# Designing a minibinder for a DUF2442 domain-containing protein

The target is a DUF2442 domain-containing protein from Gammaproteobacteria. Its site combines a helical region around Leu32 and Phe38, a loop-and-strand stretch from Glu53 to Ser68, a short helix bearing Tyr70, and the N-terminus.

Target sequence: MPRVTAVEALSNYLLLVHFDNARQRKYDLKPLLAKPLFAELKNPRIFRQVSVEPGGYAVSWETGADISEYELWRNGVEVYP

Starting binder, 89 residues: MSRRERRRARERLIELMRRAIVAARRGASTPERRRLRREIQDAARDDPELDLYAARFVNGWYFASPGDEEDLAAILEEMEAILRALERA

Predicted complex (target, then binder):
């Protein structure tokens, strides 16, 4: 499984995720916002404060929400140059 | 990785998955859940097949909502199925 090296919050609750295989995928967070764990991310200021966990196993927010590299890779949409 | 190293990693991964299922049933805190997830992924990191099992296993758990029994039951069922598949592999 590729590991996450960088993450960037985009508009409309999209994440641009960079992986250690030099590939990038966009992940749509909107379906998760209905879950209690992710509900605070509806606030764009909180959503933007996403970071990569050590080792690249996930991205996370200070609220306690996180998303695994597996989910980001498998359900992200490939970004082509 | 040697066959001996792979067997040790598999046994460690199985043990960690069993601990994670117990922790999930008890409603493990967010810090505890993140720690166990990292341990599981670290145990599997050097073997591509084990890494896939580990990744599938932890993915279901991080979507769990504390206190939502229906969501938790479905997640536990998936976690247990992945563990059983690994035990038979």
């Amino acid at each position: 499984m590729p590991r996450v090296t960088a993450v960037e919050a985009l508009s409309n609750y999209l994440l641009l995720v960079h992986f250690d295989n030099a590939r990038q995928r966009k992940y749509d967070l909107k379906p998760l916002l209905a879950k209690p764990l992710f509900a605070e991310l509806k606030n764009p200021r909180i959503f933007r404060q996403v970071s990569v966990e050590p080792g690249g196993y996930a991205v996370s927010w200070e609220t306690g929400a996180d998303i695994s590299e597996y989910e980001l890779w498998r359900n992200g949409v490939e970004v082509y140059p | 990785m040697s066959r001996r190293e792979r067997r040790r990693a598999r046994e460690r991964l199985i043990e960690l998955m069993r601990r994670a299922i117990v922790a999930a049933r008890r409603g493990a805190s967010t810090p505890e859940r993140r720690r166990l997830r990292r341990e599981i992924q670290d145990a599997a990191r050097d073997d591509p097949e084990l890494d896939l099992y580990a990744a599938r296993f932890v993915n279901g758990w991080y979507f769990a909502s504390p206190g939502d029994e229906e969501d938790l039951a479905a997640i536990l069922e998936e976690m247990e199925a992945i563990l059983r598949a690994l035990e038979r592999a």

All structures and binding changes here are computed, and none is measured. Each variant mutates the template, the best binder so far. The first template is the starting binder, which the model cannot place reliably on the target.

## The binder's second and third helices

Is D51E+L52I+Y62W expected to enhance or reduce affinity?

Result: It is expected to reduce affinity. These helix 3 mutations lengthen an acid, move a hydrophobic branch toward the backbone and enlarge a ring. Neither binder docks reliably, so contacts cannot explain the loss.

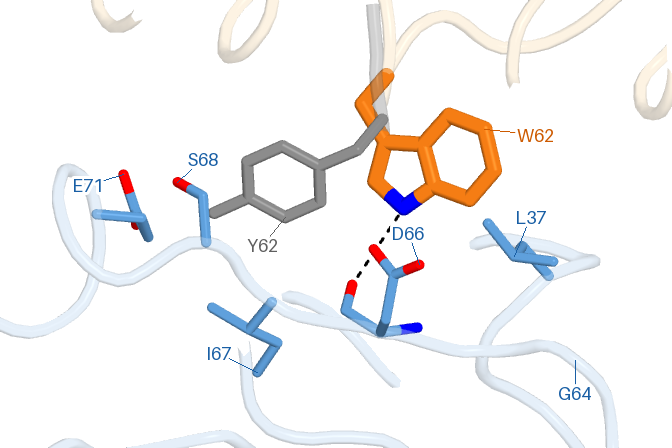
Y62W near target Leu37, Asp66 and Ser68, with the old side chain gray, the new one orange and target residues blue. Dashes in these pictures mark polar contacts in a single prediction; only those that persist from model to model count as bonds in the text.

Is the predicted effect of Q41M+N59M on affinity enhancing, neutral or detrimental?

Result: Neutral, by prediction. Flexible, nonpolar methionines replace amides in helices 2 and 3, and the binder's placement remains uncertain.

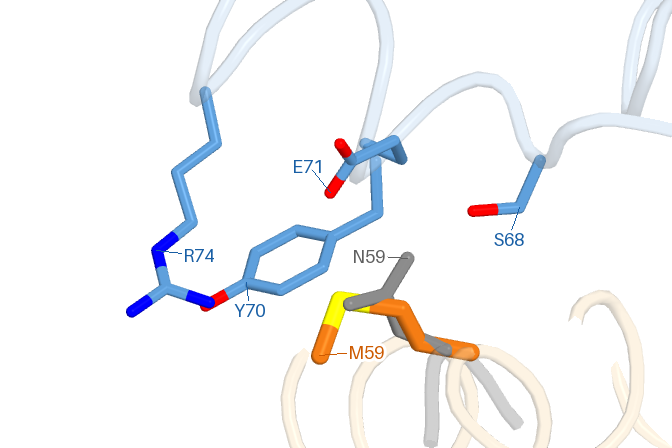
N59M with target Ser68, Tyr70, Glu71 and Arg74.

True or false: the Q41I variant and the template are predicted to bind about equally.

Result: False; the variant is predicted to bind worse. Isoleucine is branched and lacks glutamine's hydrogen-bonding amide, but without a trustworthy structure the cause stays open.

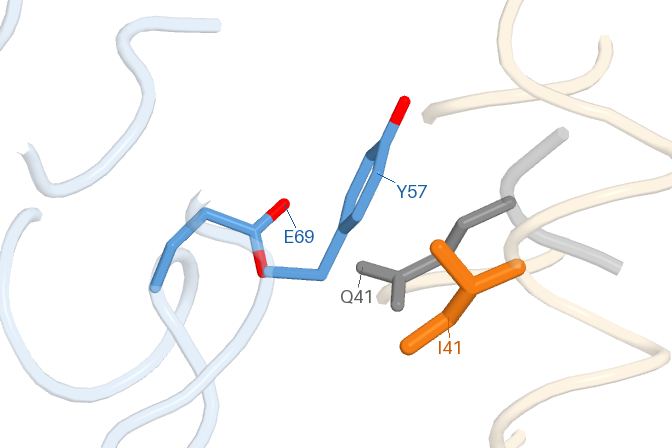
Q41I with target Tyr57 and Glu69.

Is the R37E+Y62F variant predicted to be the better binder?

Result: No, it is predicted to be worse. It reverses a charge in helix 2 and removes a hydroxyl in helix 3. Docking is still unsettled, and the two effects cannot be separated.

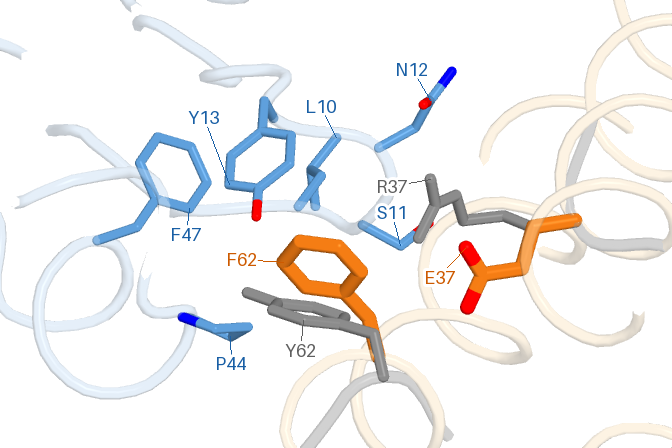
R37E+Y62F, with the old binder laid onto the new pose, and target Leu10, Tyr13, Pro44 and Phe47.

Does R33L leave predicted binding increased, decreased or unchanged?

Result: Essentially unchanged. Leucine removes a positive charge from helix 2 and finds no consistent partner on the target.

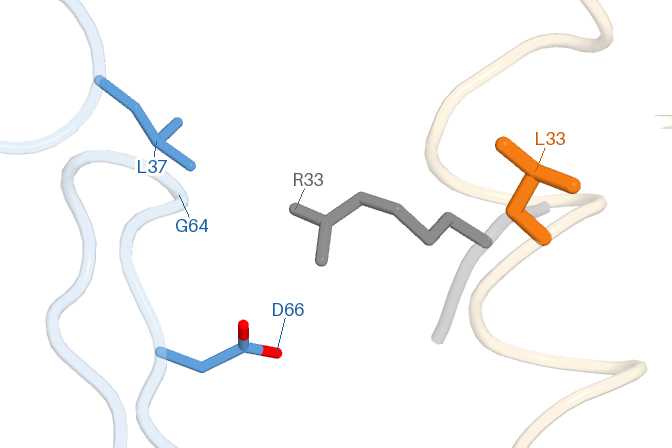
R33L with target Leu37, Gly64 and Asp66.

Would the D51L variant be expected to bind better or worse than the template?

Result: Worse, by prediction. Helix 3 trades a carboxylate for a hydrophobic group. The charge may be useful, though neither binder docks well enough to show how.

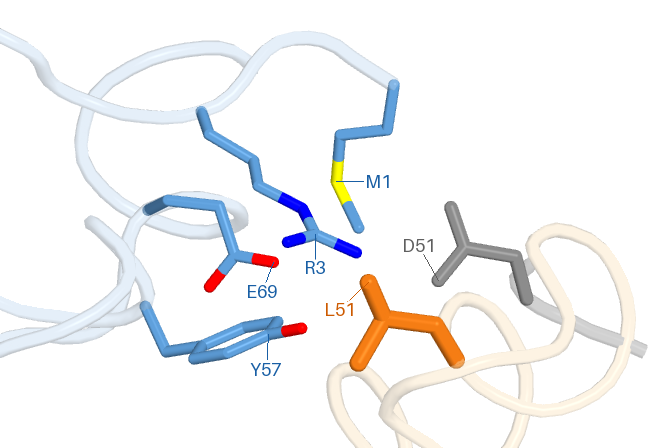
D51L with target Met1, Arg3, Tyr57 and Glu69.

## Around target Phe38 and Asp66

Is F63L expected to raise or lower affinity?

Result: It is expected to raise affinity greatly, and the variant becomes the template. The binder now takes a well-defined position, with Leu63 of helix 3 nestled against target Leu32 and Phe38. A plausible inference is that this hydrophobic patch accommodates a compact aliphatic side chain better than a broad, rigid ring.

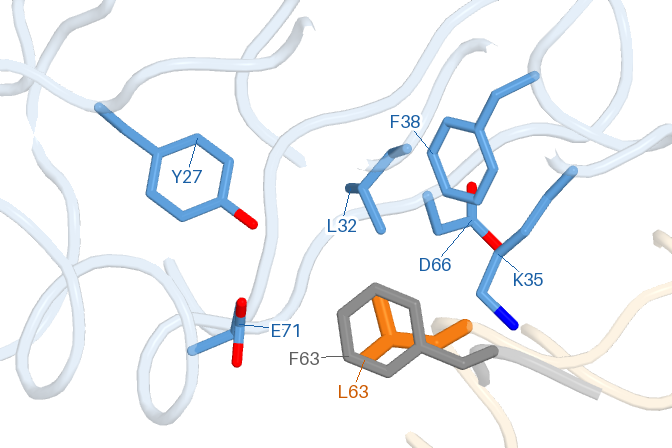
F63L with target Leu32, Lys35 and Phe38.

Classify the predicted effect of R34K on affinity: enhancing, neutral or detrimental?

Result: Strongly detrimental in the model. Binder Arg34, in helix 2, forms salt bridges with target Glu53 and Asp66 and a hydrogen bond to the target's Trp61 backbone. Lysine keeps both bridges but loses that bond, and the backbone of binder Asp42 also lets go of target Tyr57. Charge alone seems insufficient: arginine's guanidinium group can reach more partners at once.

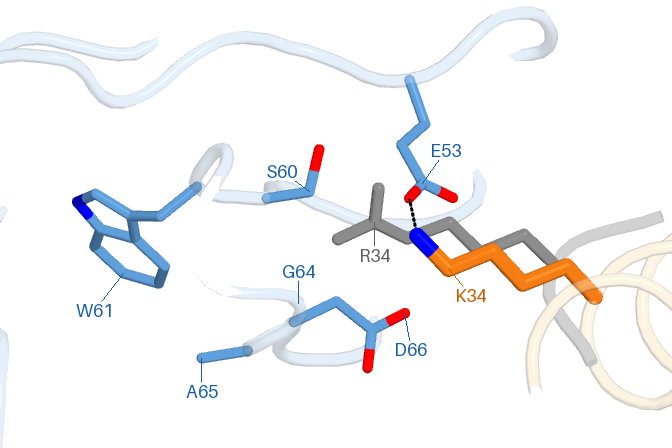
R34K with target Glu53, Trp61 and Asp66.

Claim: I40V+E80R leaves predicted binding about the same. True or false?

Result: False; predicted binding is worse. Neither position, in helices 2 and 4, touches the target consistently before or after, so the effect is probably indirect. Binder Arg37 gains a salt bridge to target Glu53 and contact with target Asp66. However, binder Arg38 leaves target Pro54, and the binder's Asp42 backbone loses its bond to target Tyr57.

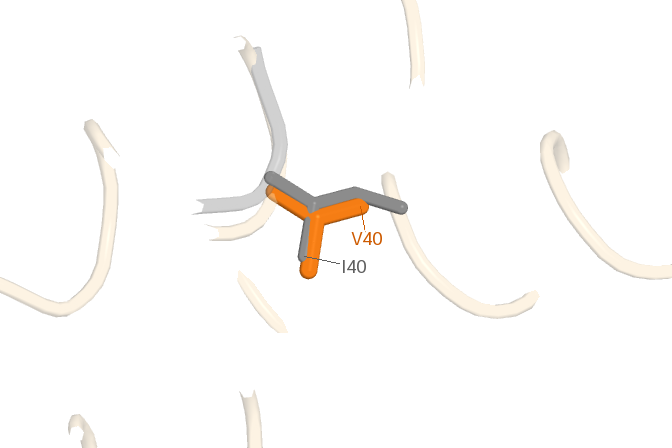
I40V, with no target residue close enough to be drawn.

## Around the target's tyrosines, N-terminus and Gly64

Is R45V+L52F+S65D predicted to improve on the template?

Result: No, it is predicted to be far worse, and reliable docking is lost. In the template, Arg45 hydrogen-bonds to target Tyr57 despite the nearby positive charge of target Arg3. Binder Leu52 grazes target Met1 and Tyr70, and the binder's loop residue Ser65 bonds to the target's Leu37 backbone. Valine cannot supply arginine's hydrogen bond, and phenylalanine may crowd its neighbours, but no mutation is isolated.

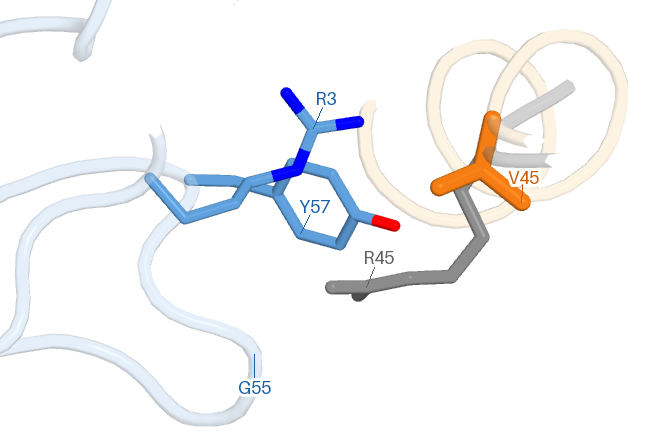
R45V with target Arg3, Gly55 and Tyr57.

With R34K+A55L+D71G, is computed binding increased, decreased or unchanged?

Result: Sharply decreased, with no dependable placement. R34K is already costly alone, so the other mutations are hard to judge. Binder Ala55 sits against target Met1 and Tyr70, where leucine may lack room. Binder Asp71 only brushes target Lys35, and glycine there could loosen helix 4.

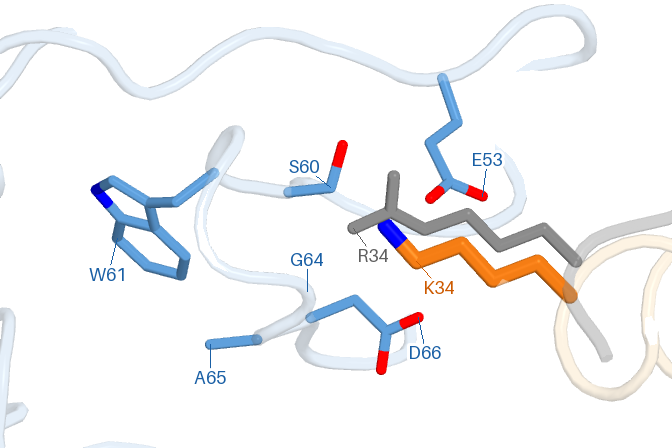
R34K with target Glu53, Trp61, Gly64 and Asp66.

Should T30R+L52R bind better or worse than the template in the model?

Result: Far worse in the model, which can no longer position the binder reliably. In the template, Thr30 lightly touches target Gly64, and Leu52 skims target Met1 and Tyr70. Long, charged arginines may fit these margins poorly, though either could be responsible.

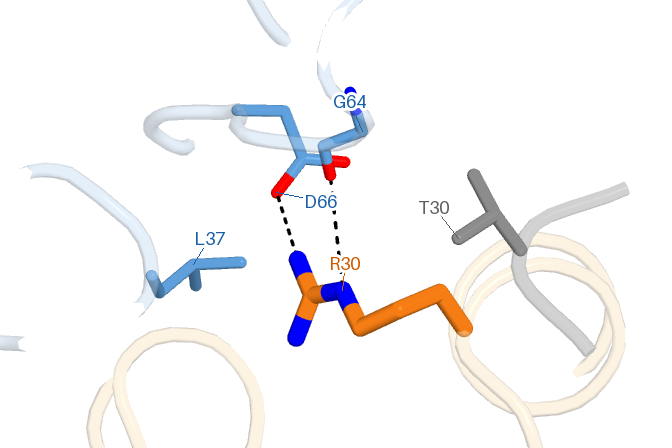
T30R with target Leu37, Gly64 and Asp66.

Is G60P expected to strengthen or weaken binding?

Result: It is expected to weaken binding greatly. Position 60 makes no lasting target contact with either residue, but proline lacks the backbone NH that a helix needs and probably distorts helix 3. Three binder contacts disappear elsewhere: Arg34 with target Glu53, Arg38 with target Pro54, and the Asp42 backbone with target Tyr57.

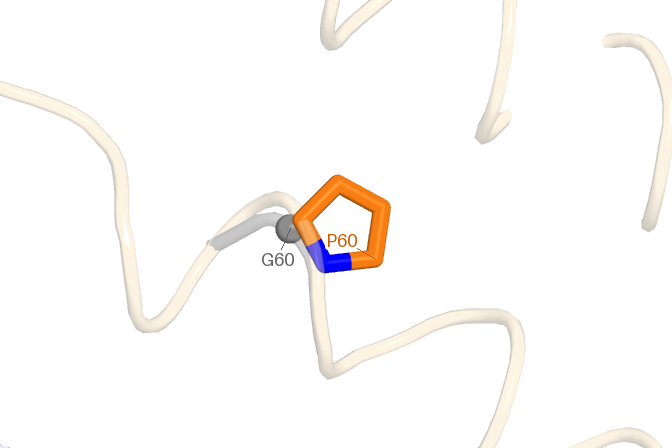
G60P, with no target residue near enough to appear.

Is D51I+R56P enhancing, neutral or detrimental for predicted affinity?

Result: Severely detrimental, and the modelled placement becomes unreliable. Binder Asp51, though close to the like-charged target Glu69, rests on target Met1, bonds to its backbone and forms a salt bridge with target Arg3. Isoleucine can make neither polar interaction. Binder Arg56 lies against target Tyr70, and proline there may also disrupt helix 3. Either change could account for the loss.

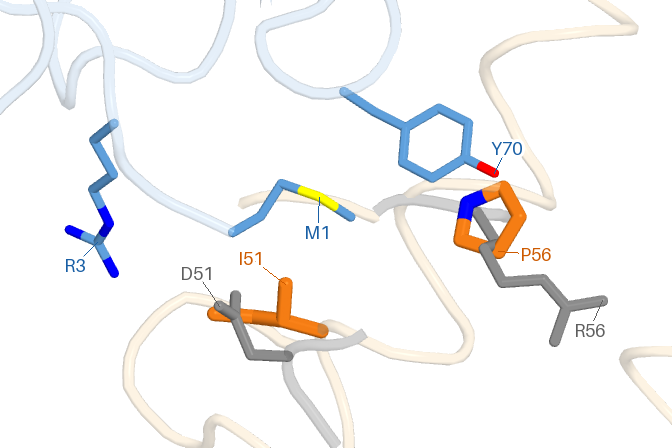
D51I+R56P with target Met1, Arg3 and Tyr70.

True or false: A43V+N59A+Y62G and the template have about equal predicted affinity.

Result: False; the variant is predicted to bind better and becomes the template. Binder position 43 stays out of steady contact. Ala59 still meets target Tyr70, giving up asparagine's hydrogen bond to target Ser68. Binder Tyr62 lies against target Ala58, Asp66 and Ser68 in the old template, whereas Gly62 only grazes target Leu37, Phe38 and Asp66.

Meanwhile, binder Thr30 and Arg34 settle against target Gly64, and Arg34 gains a bond to that backbone while losing its bridge to target Glu53. Smaller side chains may let the binder sit closer, but the credit belongs to the set.

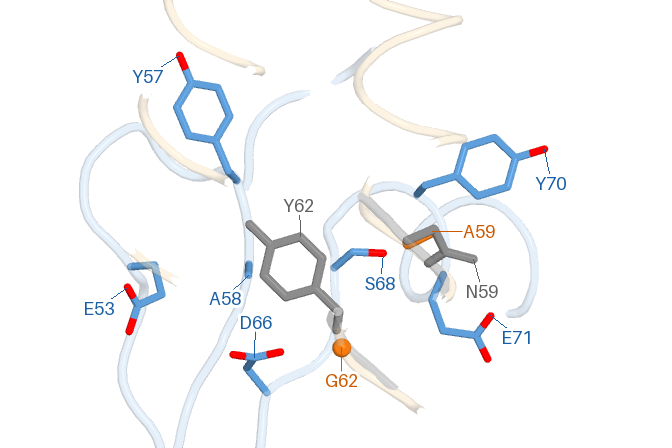
N59A+Y62G with target Ala58, Asp66, Ser68 and Tyr70.

Does the model make the T30V variant the better binder?

Result: No, it is predicted to be comparable, so the template stays. Valine and threonine have similar shapes, and both rest on target Gly64, suggesting that the hydroxyl contributes little.

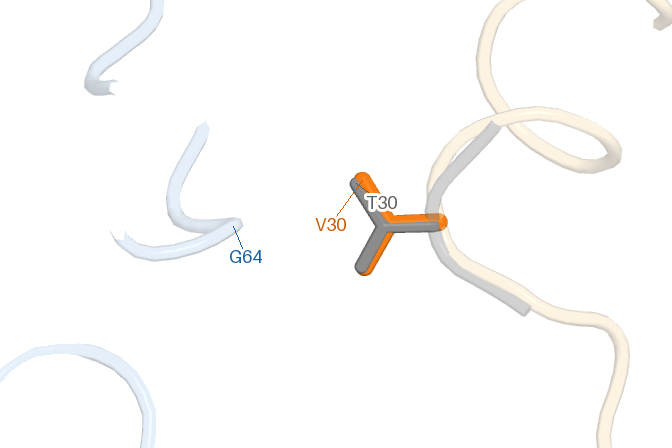
T30V with target Gly64.

## Around target Lys35

Classify predicted binding after S65D+D71E as increased, decreased or unchanged.

Result: Increased, and the variant becomes the template. Binder Ser65 skims target Lys35, Pro36 and Leu37, while Asp65 skims only the last two. Binder Glu71 keeps the salt bridge to target Lys35 that Asp71 makes in the preceding template. These contacts do not explain the gain, although extra negative charge near the lysine or glutamate's greater helix preference might. S65D also appears in an earlier weak variant, so its own contribution is unresolved.

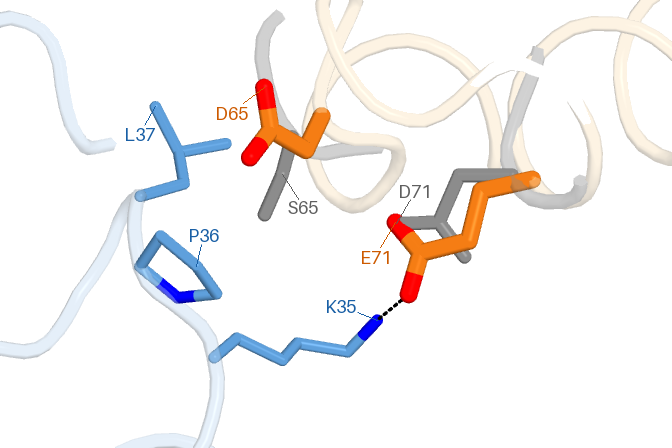
S65D+D71E with target Lys35, Pro36 and Leu37.

## What the target wants from a binder

The best design carries A43V+N59A+Y62G+F63L+S65D+D71E. It has a confidently modelled interface and is predicted to bind far better than the starting binder.

Final sequence: MSRRERRRARERLIELMRRAIVAARRGASTPERRRLRREIQDVARDDPELDLYAARFVAGWGLADPGDEEELAAILEEMEAILRALERA

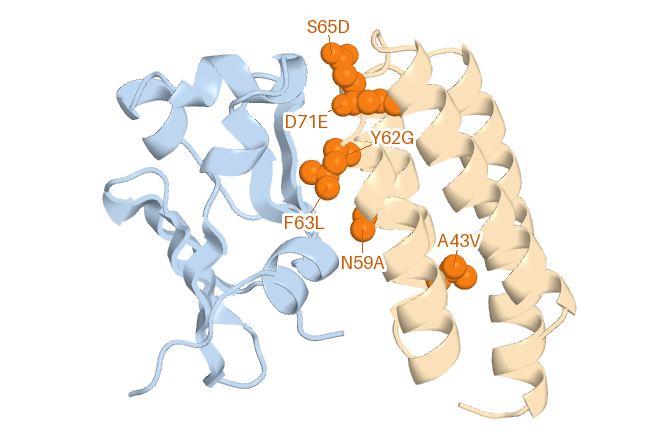
The final complex, with the target pale blue, the binder pale orange and side chains that differ from the start as orange spheres.

The predictions favor leucine at binder position 63, against target Leu32 and Phe38, and arginine at 34. In the final model, Arg34 bridges target Glu53 and Asp66 and bonds to the target backbone at Trp61, Gly64 and Ala65. Single mutations support both choices. Binder Arg33 and Arg37 add salt bridges to the same acidic patch.

Binder Arg38, Gln41, Asp42 and Arg45 surround target Tyr57, while Ala55, Arg56 and Ala59 meet target Tyr70. Acids at binder positions 51 and 71 pair with target Arg3 and Lys35, respectively. Small residues at 59 and 62, with Val43, are favored as a group, as is Asp65 with Glu71. Position 30 accepts threonine or valine.

The predictions argue against phenylalanine at 63, lysine at 34, leucine at 51, isoleucine at 41 and proline within helix 3. Larger side chains at 30, 52 and 55 also look risky, though they are tested only in combinations.